The target, an antibiotic biosynthesis monooxygenase from Streptomyces, offers the binder a surface with two characters. One part is greasy: V59, F61, M92, F108 and L140 on its strands, joined by L79, V83 and W117 from its helices. The other is strongly basic: R118, R124, K128, R129 and R131, all on one helical stretch that also carries V121, E122 and A125. The binder is a 93-residue minibinder. Its N-terminal loop, residues 3 to 9, lies over the greasy part, while its helices 1, 2 and 3 line up along the basic stretch.

Nothing here is measured: the structures are computed, and each change in binding reflects how a structure prediction model scores that variant's interface. Each round makes one or two swaps in the baseline, the best design so far. A swap set that improves the prediction becomes the new baseline; any other is dropped.

Target sequence: MSDQRIAPDEAPDNAPDEAPDNAPDNAPDNAPDNAPDNAPDDVSAVAPVPAHEPPYYAVVFTSTRTEDQSGYGETADRLEELVKGVPGFLGMDQARTPGGMAITVGYFRDAEAIEAWRGDVEHRAAQKRGRAEWYESYTLHIAKVERSHGFVRGEGEA
Starting binder sequence: GGNAILFDDGEDDDNLSDEEREKFYKEAKKYFKEKSKDLSIKDPMKKDYFMIYKTIKLDYAEKMGIKITQKELIKDLMKTFNMSEKDVKKFLQ

In silico complex, binder last:
């Protein structure tokens, strides 16, 4: 199948884009992922979203990613700031594995809050970019929470 | 962070009318132009907004059956993001 003799194109009529910016940063110097050296070993580092009075909704987004994650971390940080402004957003839990699987659970009071987030312009734009560039696969589950419970070690002690 | 709170059920994108697609495209163009107006080309968010808009424009053109030449795309990106042709071409690499 491979044609080893790619047609030589000595025709110089191509568009004159001479952008020689091969600067090989290959800097995956995005912020490190969530695999920290100090986070899960004490209570002050990370806490789950507290239980809320049911009913409410859990939106579970589970994904695997492509090799090229340019812009993903900045977009994710921006979306996290934006979603906090959605009336009815109750918080989010996030986790990822070293193998590239990521899970985000957003908690929402009601369907109106979910639709407001779905309709956000930057979120919709990021959906399109994610399908084009960032995700190899993903699933979304919208589930109604009918029971919840929380525990915090040491709560109520003097 | 690290993980986007990005949820996409695919439903709206596949079921939009032509009018709804045009409305979103125009809204997104206005939004990203405004959000990027004070960002320098060295700010990583500028390139992020640029690439997001480009994806929206190309998806819109494809779904509406609109042919866009590279020249037309570059001119639109220059105007939308207030960028030189050289810098637009650099972002597109």
């Amino acid at each position: 199948m491979s044609d080893q003799r790619i047609a030589p194109d000595e025709a110089p009529d191509n568009a004159p884009d001479e952008a020689p910016d091969n600067a090989p940063d290959n800097a995956p110097d995005n912020a490190p992922d969530n695999a920290p050296d100090n986070a899960p070993d004490d209570v002050s580092a990370v806490a789950p979203v507290p239980a809320h009075e049911p009913p409410y909704y859990a939106v579970v987004f589970t994904s695997t990613r492509t090799e090229d994650q340019s812009g993903y971390g900045e977009t994710a940080d921006r979306l996290e700031e934006l979603v906090k402004g959605v009336p009815g957003f109750l918080g989010m839990d996030q986790a990822r594995t070293p193998g590239g699987m990521a899970i985000t659970v957003g908690y929402f009071r009601d369907a109106e809050a979910i639709e407001a987030w779905r309709g956000d312009v930057e979120h919709r734009a990021a959906q399109k970019r994610g399908r084009a560039e960032w995700y190899e696969s993903y699933t979304l589950h919208i589930a109604k929470v009918e029971r919840s419970h929380g525990f915090v070690r040491g709560e109520g002690e003097a | 962070g690290g993980n986007a709170i990005l949820f996409d059920d695919g439903e709206d994108d596949d079921n939009l009318s032509d009018e709804e697609r045009e409305k979103f495209y125009k809204e997104a163009k206005k939004y990203f132009k405004e959000k990027s107006k004070d960002l320098s080309i060295k700010d990583p968010m500028k390139k992020d907004y640029f690439m997001i808009y480009k994806t929206i424009k190309l998806d819109y053109a494809e779904k509406m059956g609109i042919k866009i030449t590279q020249k037309e795309l570059i001119k639109d990106l220059m105007k939308t993001f207030n960028m030189s042709e050289k810098d637009v071409k650099k972002f597109l690499q």

Round 1: D13→E and T55→V

D13 sits on helix 1 and T55 on helix 3, both facing the target's basic helix. Together the swaps are predicted to stabilize the complex, and they enter the baseline. D13 forms salt bridges with K128 and R131; E13 keeps the one to K128 and trades the other for R124. T55 rests on K128 alone, whereas V55 also reaches R129. The binder shifts a little, costing I5 its contact with V83 and its backbone hydrogen bond to W117. Valine's less polar side chain may suit the aliphatic parts of these basic residues, but the pair was tested together, so neither swap can claim the gain.

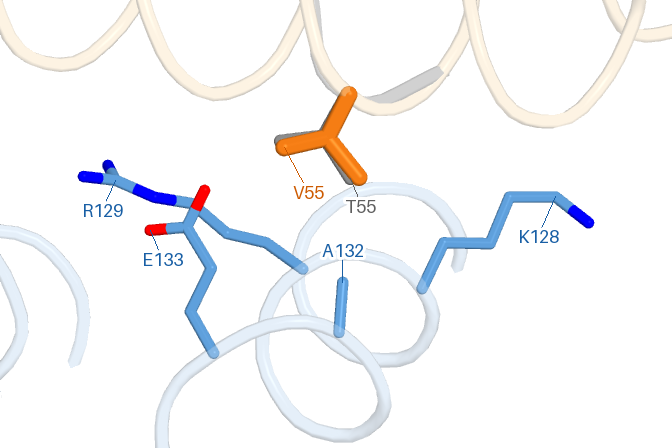
T55→V on the binder near K128, R129, A132 and E133 of the target, with the target in blue, the new side chain in orange and the old binder, in gray, laid onto the new pose. Dashes in these pictures mark polar contacts in a single prediction; the text counts only contacts that most of the models share.

Round 2: K30→R and K79→I

K30 is on helix 2 and K79 on helix 4, and neither has a steady contact with the target. The pair is predicted to be strongly deleterious, so the baseline stands. The model no longer settles on a placement for the binder, which leaves no new contacts to read. The old contacts don't explain the loss either. The caution is a general one: a position away from the interface is not automatically free to change.

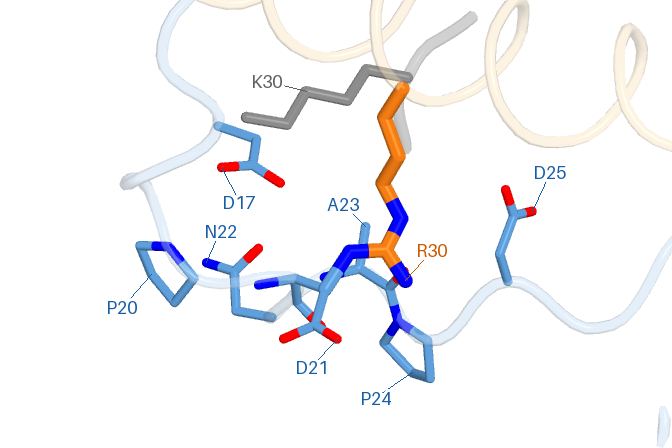
K30→R on the binder, with the nearby target stretch D17 to D25.

Round 3: F7→I and T69→Q

F7 lies in the N-terminal loop, over the greasy part of the target; T69 is in a later loop and only grazes the target's I6. The two swaps are predicted to be neutral, and they are not carried forward. I7 still nestles among V59, F108, I114, W117 and H123, and its backbone hydrogen bonds reach H123 and Q127. Q69 has no steady contact. Isoleucine is also hydrophobic, which probably explains why the site tolerates it despite the lost ring.

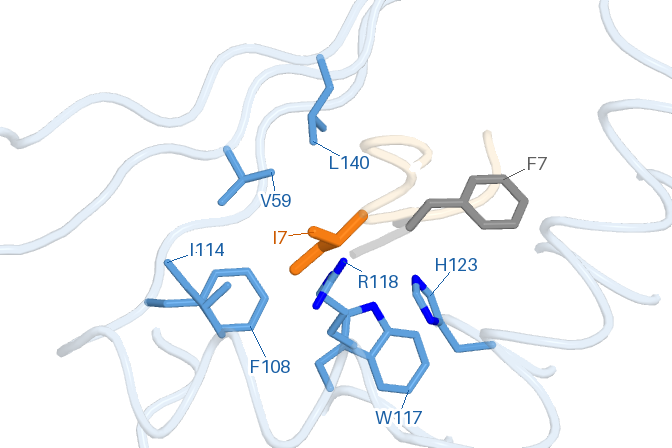
F7→I on the binder, surrounded by V59, F108, I114, W117, R118, H123 and L140 of the target.

Round 4: Y31→L and I68→D

Y31 is on helix 2, against the target's basic helix, and I68 is in a loop touching the target's R5. This combination is predicted to destabilize the complex severely, and the baseline is kept. Y31 lies against V121 and E122 and hydrogen-bonds to E122. Leucine could still cover V121 but cannot make that hydrogen bond, a likely part of the cost. With no reliable placement for the variant, the share owed to I68→D stays unknown.

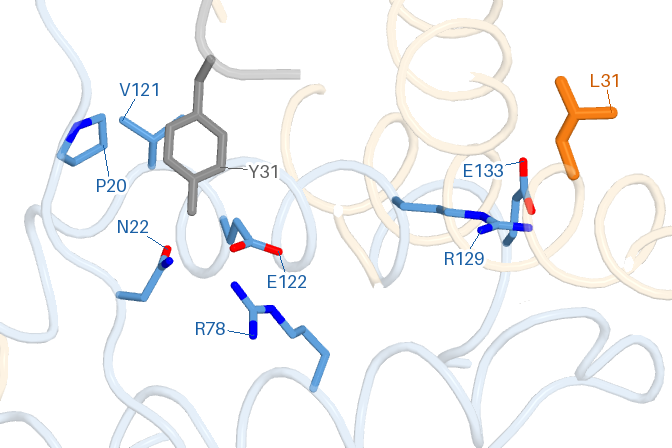
Y31→L on the binder, laid onto the earlier pose, near R78, V121, E122 and R129 of the target.

Round 5: Y25→H and K67→L

Y25 is on helix 2 and K67 in the loop before helix 4. Swapping both is predicted to be highly deleterious, so neither is kept. In the baseline Y25 makes only a glancing contact with the target's E10, and K67 rests on its I6. Such modest contacts don't account for so large a drop, and the model offers no dependable pose that might show what went wrong.

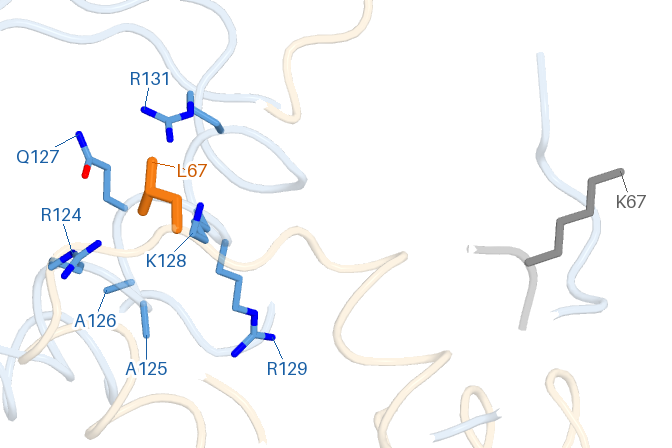
K67→L on the binder, laid onto the earlier pose, with the target's helical stretch from R124 to R131.

Round 6: D48→A

D48 is on helix 3, between the target's E74 and R129. Replacing it with alanine is predicted to be beneficial, and A48 joins the baseline. This is a useful surprise, because D48 forms a salt bridge with R129 and A48 merely brushes E74, T75 and R129. Aspartate also sits near the like-charged E74 in the starting design, so relief of that repulsion may outweigh the lost bridge. As the binder shifts, Y49 gains packing and a hydrogen bond at E122, and I56 settles against K128.

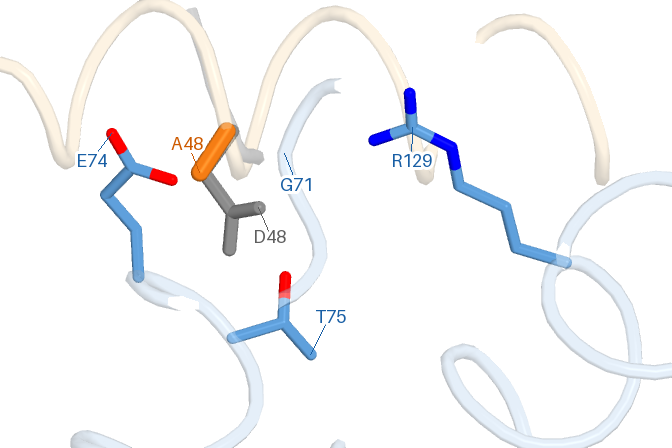
D48→A on the binder, beside G71, E74, T75 and R129 of the target.

Round 7: A4→S and P44→A

A4 is in the N-terminal loop and P44 on helix 3. The two swaps are predicted to destabilize the complex strongly, and the baseline is unchanged. A4 has only a light contact with T104, while P44 lies against E74. Serine adds a polar group beside a largely greasy surface, and alanine is smaller than proline, so either could hurt. Nothing here separates them, and the variant has no trustworthy pose to consult.

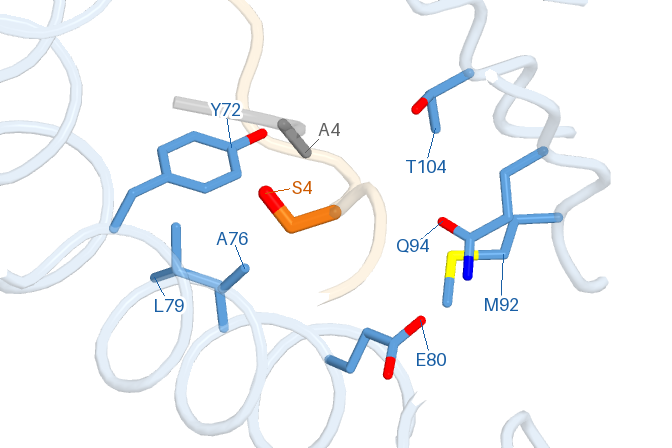
A4→S on the binder, near Y72, A76, L79, M92 and T104 of the target.

Round 8: V55→L

V55, on helix 3, arrived in the first round and lies against K128 and R129. Extending it to leucine is predicted to be severely deleterious, and valine stays. Leucine is just as hydrophobic but larger, so the likeliest reading is that space is short here. That remains an inference, since the model fails to place this variant with any confidence.

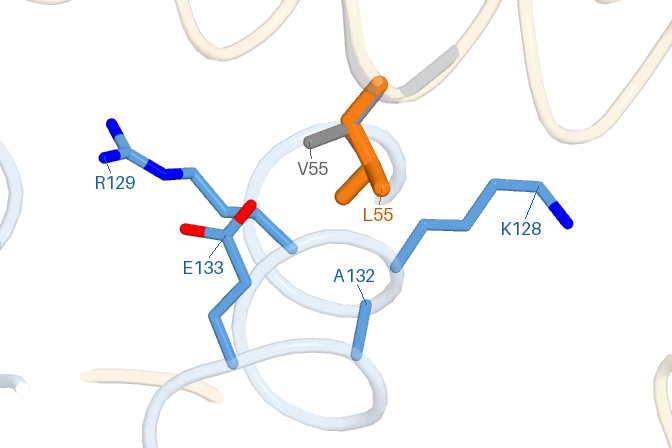
V55→L on the binder, laid onto the earlier pose, near K128, R129, A132 and E133 of the target.

Round 9: F24→T and Y49→N

F24 is on helix 2 and Y49 on helix 3. A strongly destabilizing effect is predicted for the pair, which is dropped. F24 covers R124, A125 and K128; Y49 packs against E122 and hydrogen-bonds to both E122 and R78. Threonine and asparagine are much smaller and lack the aromatic rings, so lost coverage is a plausible cause. Which loss matters more cannot be told from this round, as the variant's pose is unreliable.

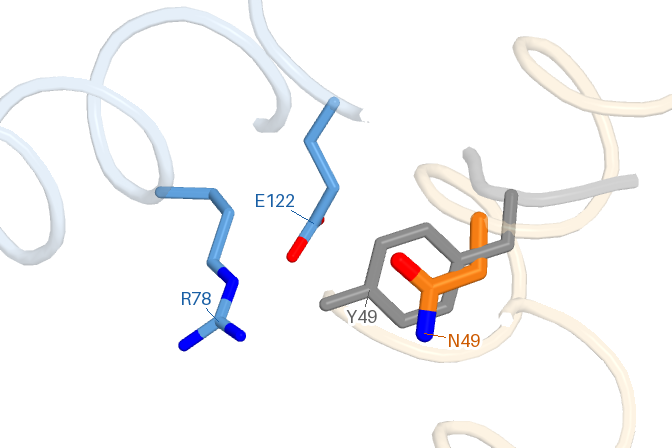
Y49→N on the binder, facing R78 and E122 of the target.

Round 10: M45→K and I52→M

Both positions are on helix 3. The pair is predicted to be deleterious, though less drastically than several others, and the baseline holds. M45 packs against E74 and R78, but K45 has no steady contact. M52 keeps A125 and exchanges R129 for E122. Elsewhere F24 loses A125 and K128, and Y49 loses its hydrogen bond to E122. Lysine's positive charge may sit poorly near R78, though I52→M could share the blame.

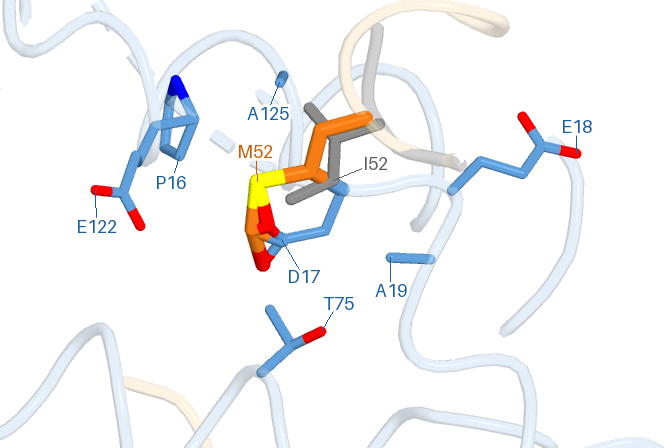
I52→M on the binder, with the old binder laid onto the new pose, near T75, E122 and A125 of the target.

Round 11: L6→K and D14→G

L6 is in the N-terminal loop and D14 on helix 1. Together these swaps are predicted to destabilize the complex, and they are not adopted. L6 packs against F61, Q127 and Y135, and D14 forms a salt bridge with R131; K6 and G14 keep no steady contact. The neighbors suffer too, with I5 leaving L79 and F7 leaving V59 and F108. A charged lysine is a poor match for a greasy site, while glycine has no side chain to pair with R131. Both losses are plausible causes.

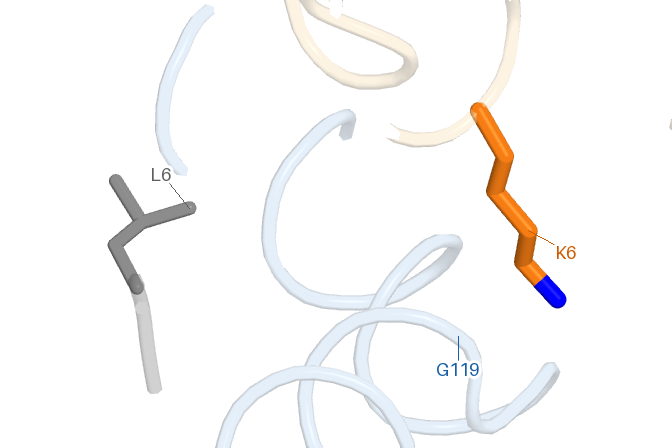
L6→K on the binder, with the old binder laid onto the new pose, near G119 of the target.

Round 12: K35→D

K35 is on helix 2, close to the target's R78. Reversing its charge is predicted to be strongly deleterious, so lysine remains. On paper the swap looks sensible: K35 and R78 are both positive, and an aspartate should attract the arginine. The contacts don't explain why the prediction goes the other way, and the model finds no firm pose for D35.

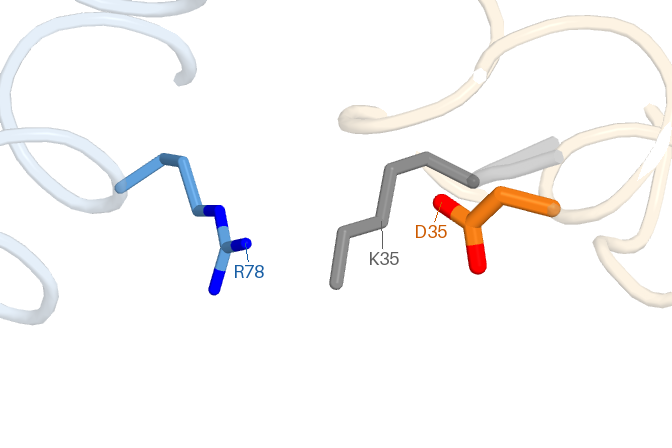
K35→D on the binder, laid onto the earlier pose, near R78 of the target.

Round 13: A4→Y and M51→W

A4 returns, in the N-terminal loop, alongside M51 on helix 3. For this pair a severe loss of stability is predicted, and the baseline carries on unaltered. A4 touches T104 lightly and M51 packs against R129. Both replacements are far bulkier, so crowding is a reasonable suspicion at either site. The variant has no confident placement, so the suspicion can't be checked or pinned on one swap.

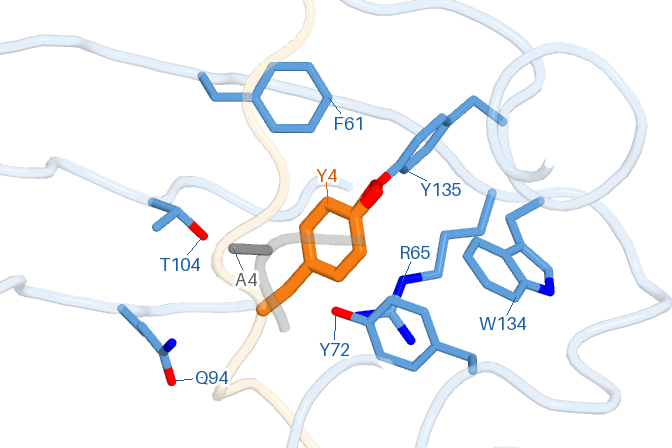
A4→Y on the binder, near F61, Y72, T104, W134 and Y135 of the target.

Round 14: G2→S and F24→L

G2 is at the start of the N-terminal loop and F24 on helix 2. The double swap is predicted to be highly deleterious and goes no further. S2 gains a backbone hydrogen bond to R65, where G2 had only faint contacts. L24, however, loses steady contact with R124, A125 and K128. Leucine is hydrophobic but smaller than phenylalanine and has no ring, which may be why it fails to hold this site. E11 picks up a salt bridge with R118, while D12 gives one up.

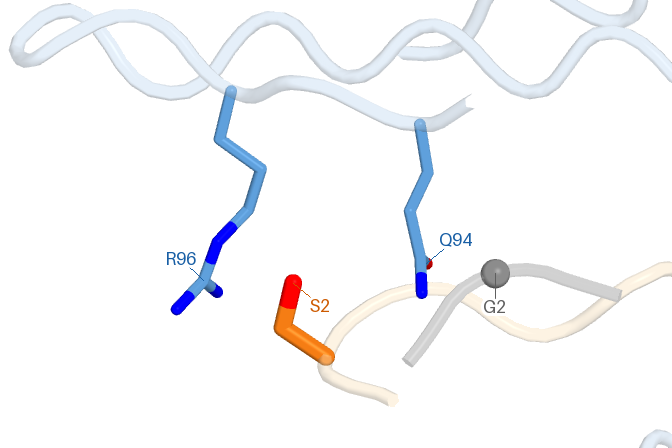
G2→S on the binder, with the old binder laid onto the new pose, near Q94 and R96 of the target.

Round 15: E27→W and K35→A

Both residues are on helix 2. The prediction is again strongly destabilizing, and both swaps are discarded. W27 packs against V121, just as E27 does, so the large ring adds no new partner. A35 makes no steady contact. Around them Y31 lets go of V121 and Y49 of E122, despite a new salt bridge between E11 and R118. The bulk of tryptophan may be what disturbs these neighbors, but K35→A changed at the same time.

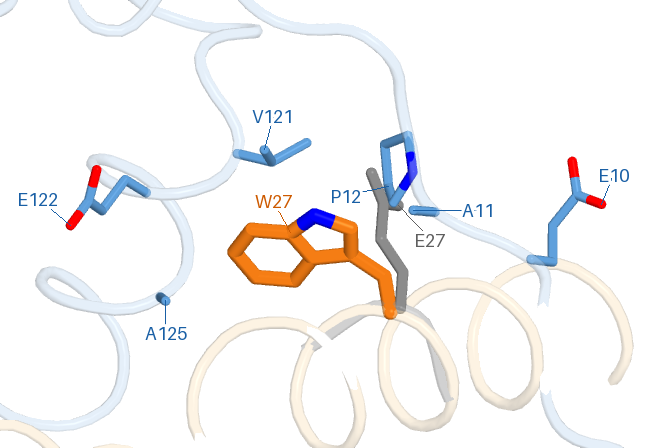
E27→W on the binder, with the old binder laid onto the new pose, near V121, E122 and A125 of the target.

Round 16: F24→Y

F24, on helix 2, is now tested alone. Adding just a hydroxyl group is predicted to be severely deleterious, and phenylalanine is retained. F24 packs against R124, A125 and K128. Tyrosine keeps the aromatic ring, so the added polar group is the natural suspect, though no reliable pose shows how it would sit.

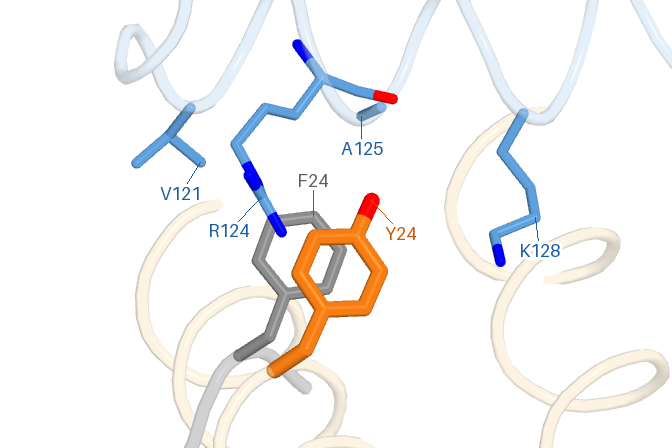
F24→Y on the binder, near V121, R124, A125 and K128 of the target.

Round 17: M51→H and I56→V

Both positions are on helix 3, facing the basic helix. The pair is predicted to be strongly beneficial, and both swaps enter the baseline. H51 packs against R129, as M51 did. V56 keeps A125 but gives up K128, while nearby D59 now packs against K128. Valine's smaller size may ease the fit, yet these modest changes don't fully explain so large a gain, and the two swaps can't be told apart.

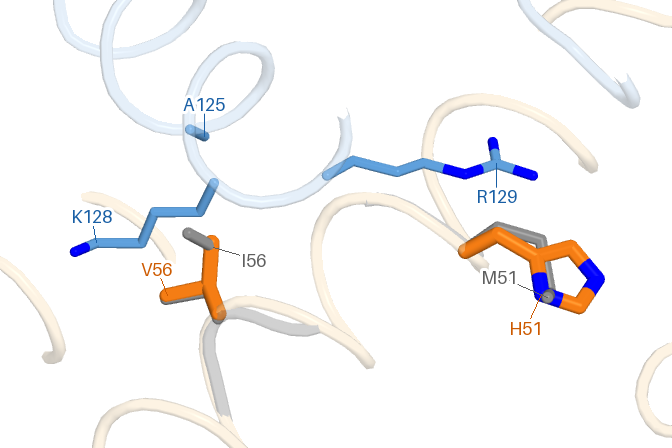
M51→H and I56→V on the binder, with the old binder laid onto the new pose, near A125, K128 and R129 of the target.

Round 18: P44→G

P44, on helix 3, packs against the target's E74. Glycine here is predicted to destabilize the complex strongly, so the baseline keeps its proline. G44 has no steady contact, and the damage spreads: I5 loses F89, F24 loses K128, and Y49 loses its hydrogen bond to R78. Glycine has no side chain and makes a backbone more flexible, which may loosen this part of the binder.

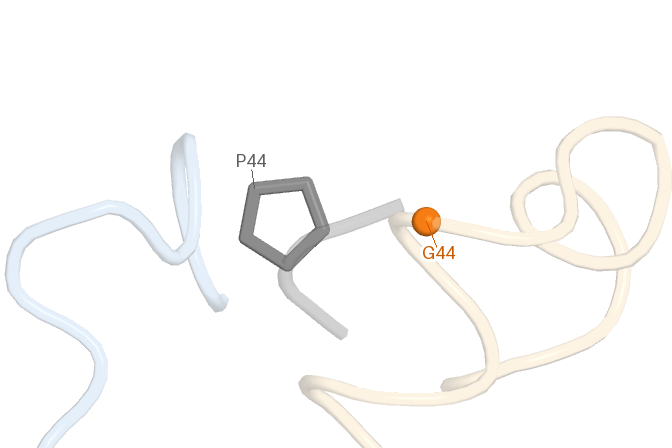
P44→G on the binder, with the old binder laid onto the new pose and no target residue close enough to be drawn.

The best design

The overall best is the baseline from round 17, carrying D13→E, D48→A, M51→H, T55→V and I56→V. Its predicted binding is far better than the starting design's.

Final binder sequence: GGNAILFDDGEDEDNLSDEEREKFYKEAKKYFKEKSKDLSIKDPMKKAYFHIYKVVKLDYAEKMGIKITQKELIKDLMKTFNMSEKDVKKFLQ

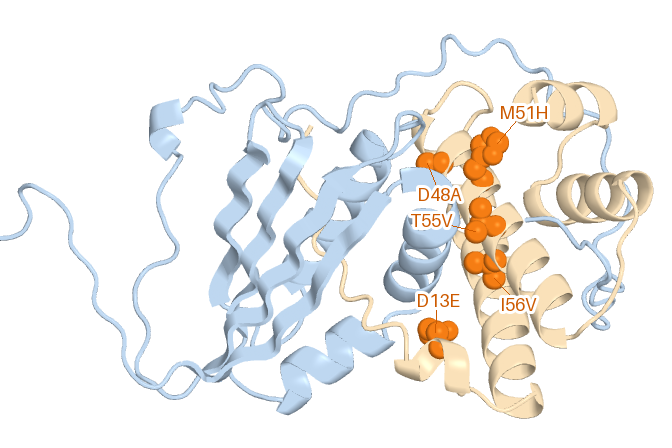
The whole final complex, target in pale blue and binder in pale orange, with the side chains that differ from the start as orange spheres.

What this target wants from a binder

The predictions favor a hydrophobic N-terminal loop over the greasy part of the target. I5, L6 and F7 fill it; position 7 appears to accept isoleucine, while a lysine at position 6 came with a loss. Small A4 is best left alone, although both of its replacements were tested alongside other swaps.

Against the basic helix, acidic residues on the binder's first helix suit R118, R124 and K128, with D8 pairing with R131. A negative charge is not welcome everywhere, though: at position 48, near E74, alanine is favored over aspartate.

Position 24 calls most clearly for phenylalanine, since tyrosine alone fails and the pairs containing threonine or leucine fail too. Y31 and Y49 seem worth keeping for their packing and hydrogen bonds at E122, with the doubt that their replacements were never tested alone. On helix 3, valine is favored over leucine at 55, and proline over glycine at 44. H51 and V56 look good as a pair.

What to avoid is extra bulk on helix 3, polar groups in greasy sites, and trust in charge logic alone. K35 sits near R78, yet the predictions still prefer it to aspartate.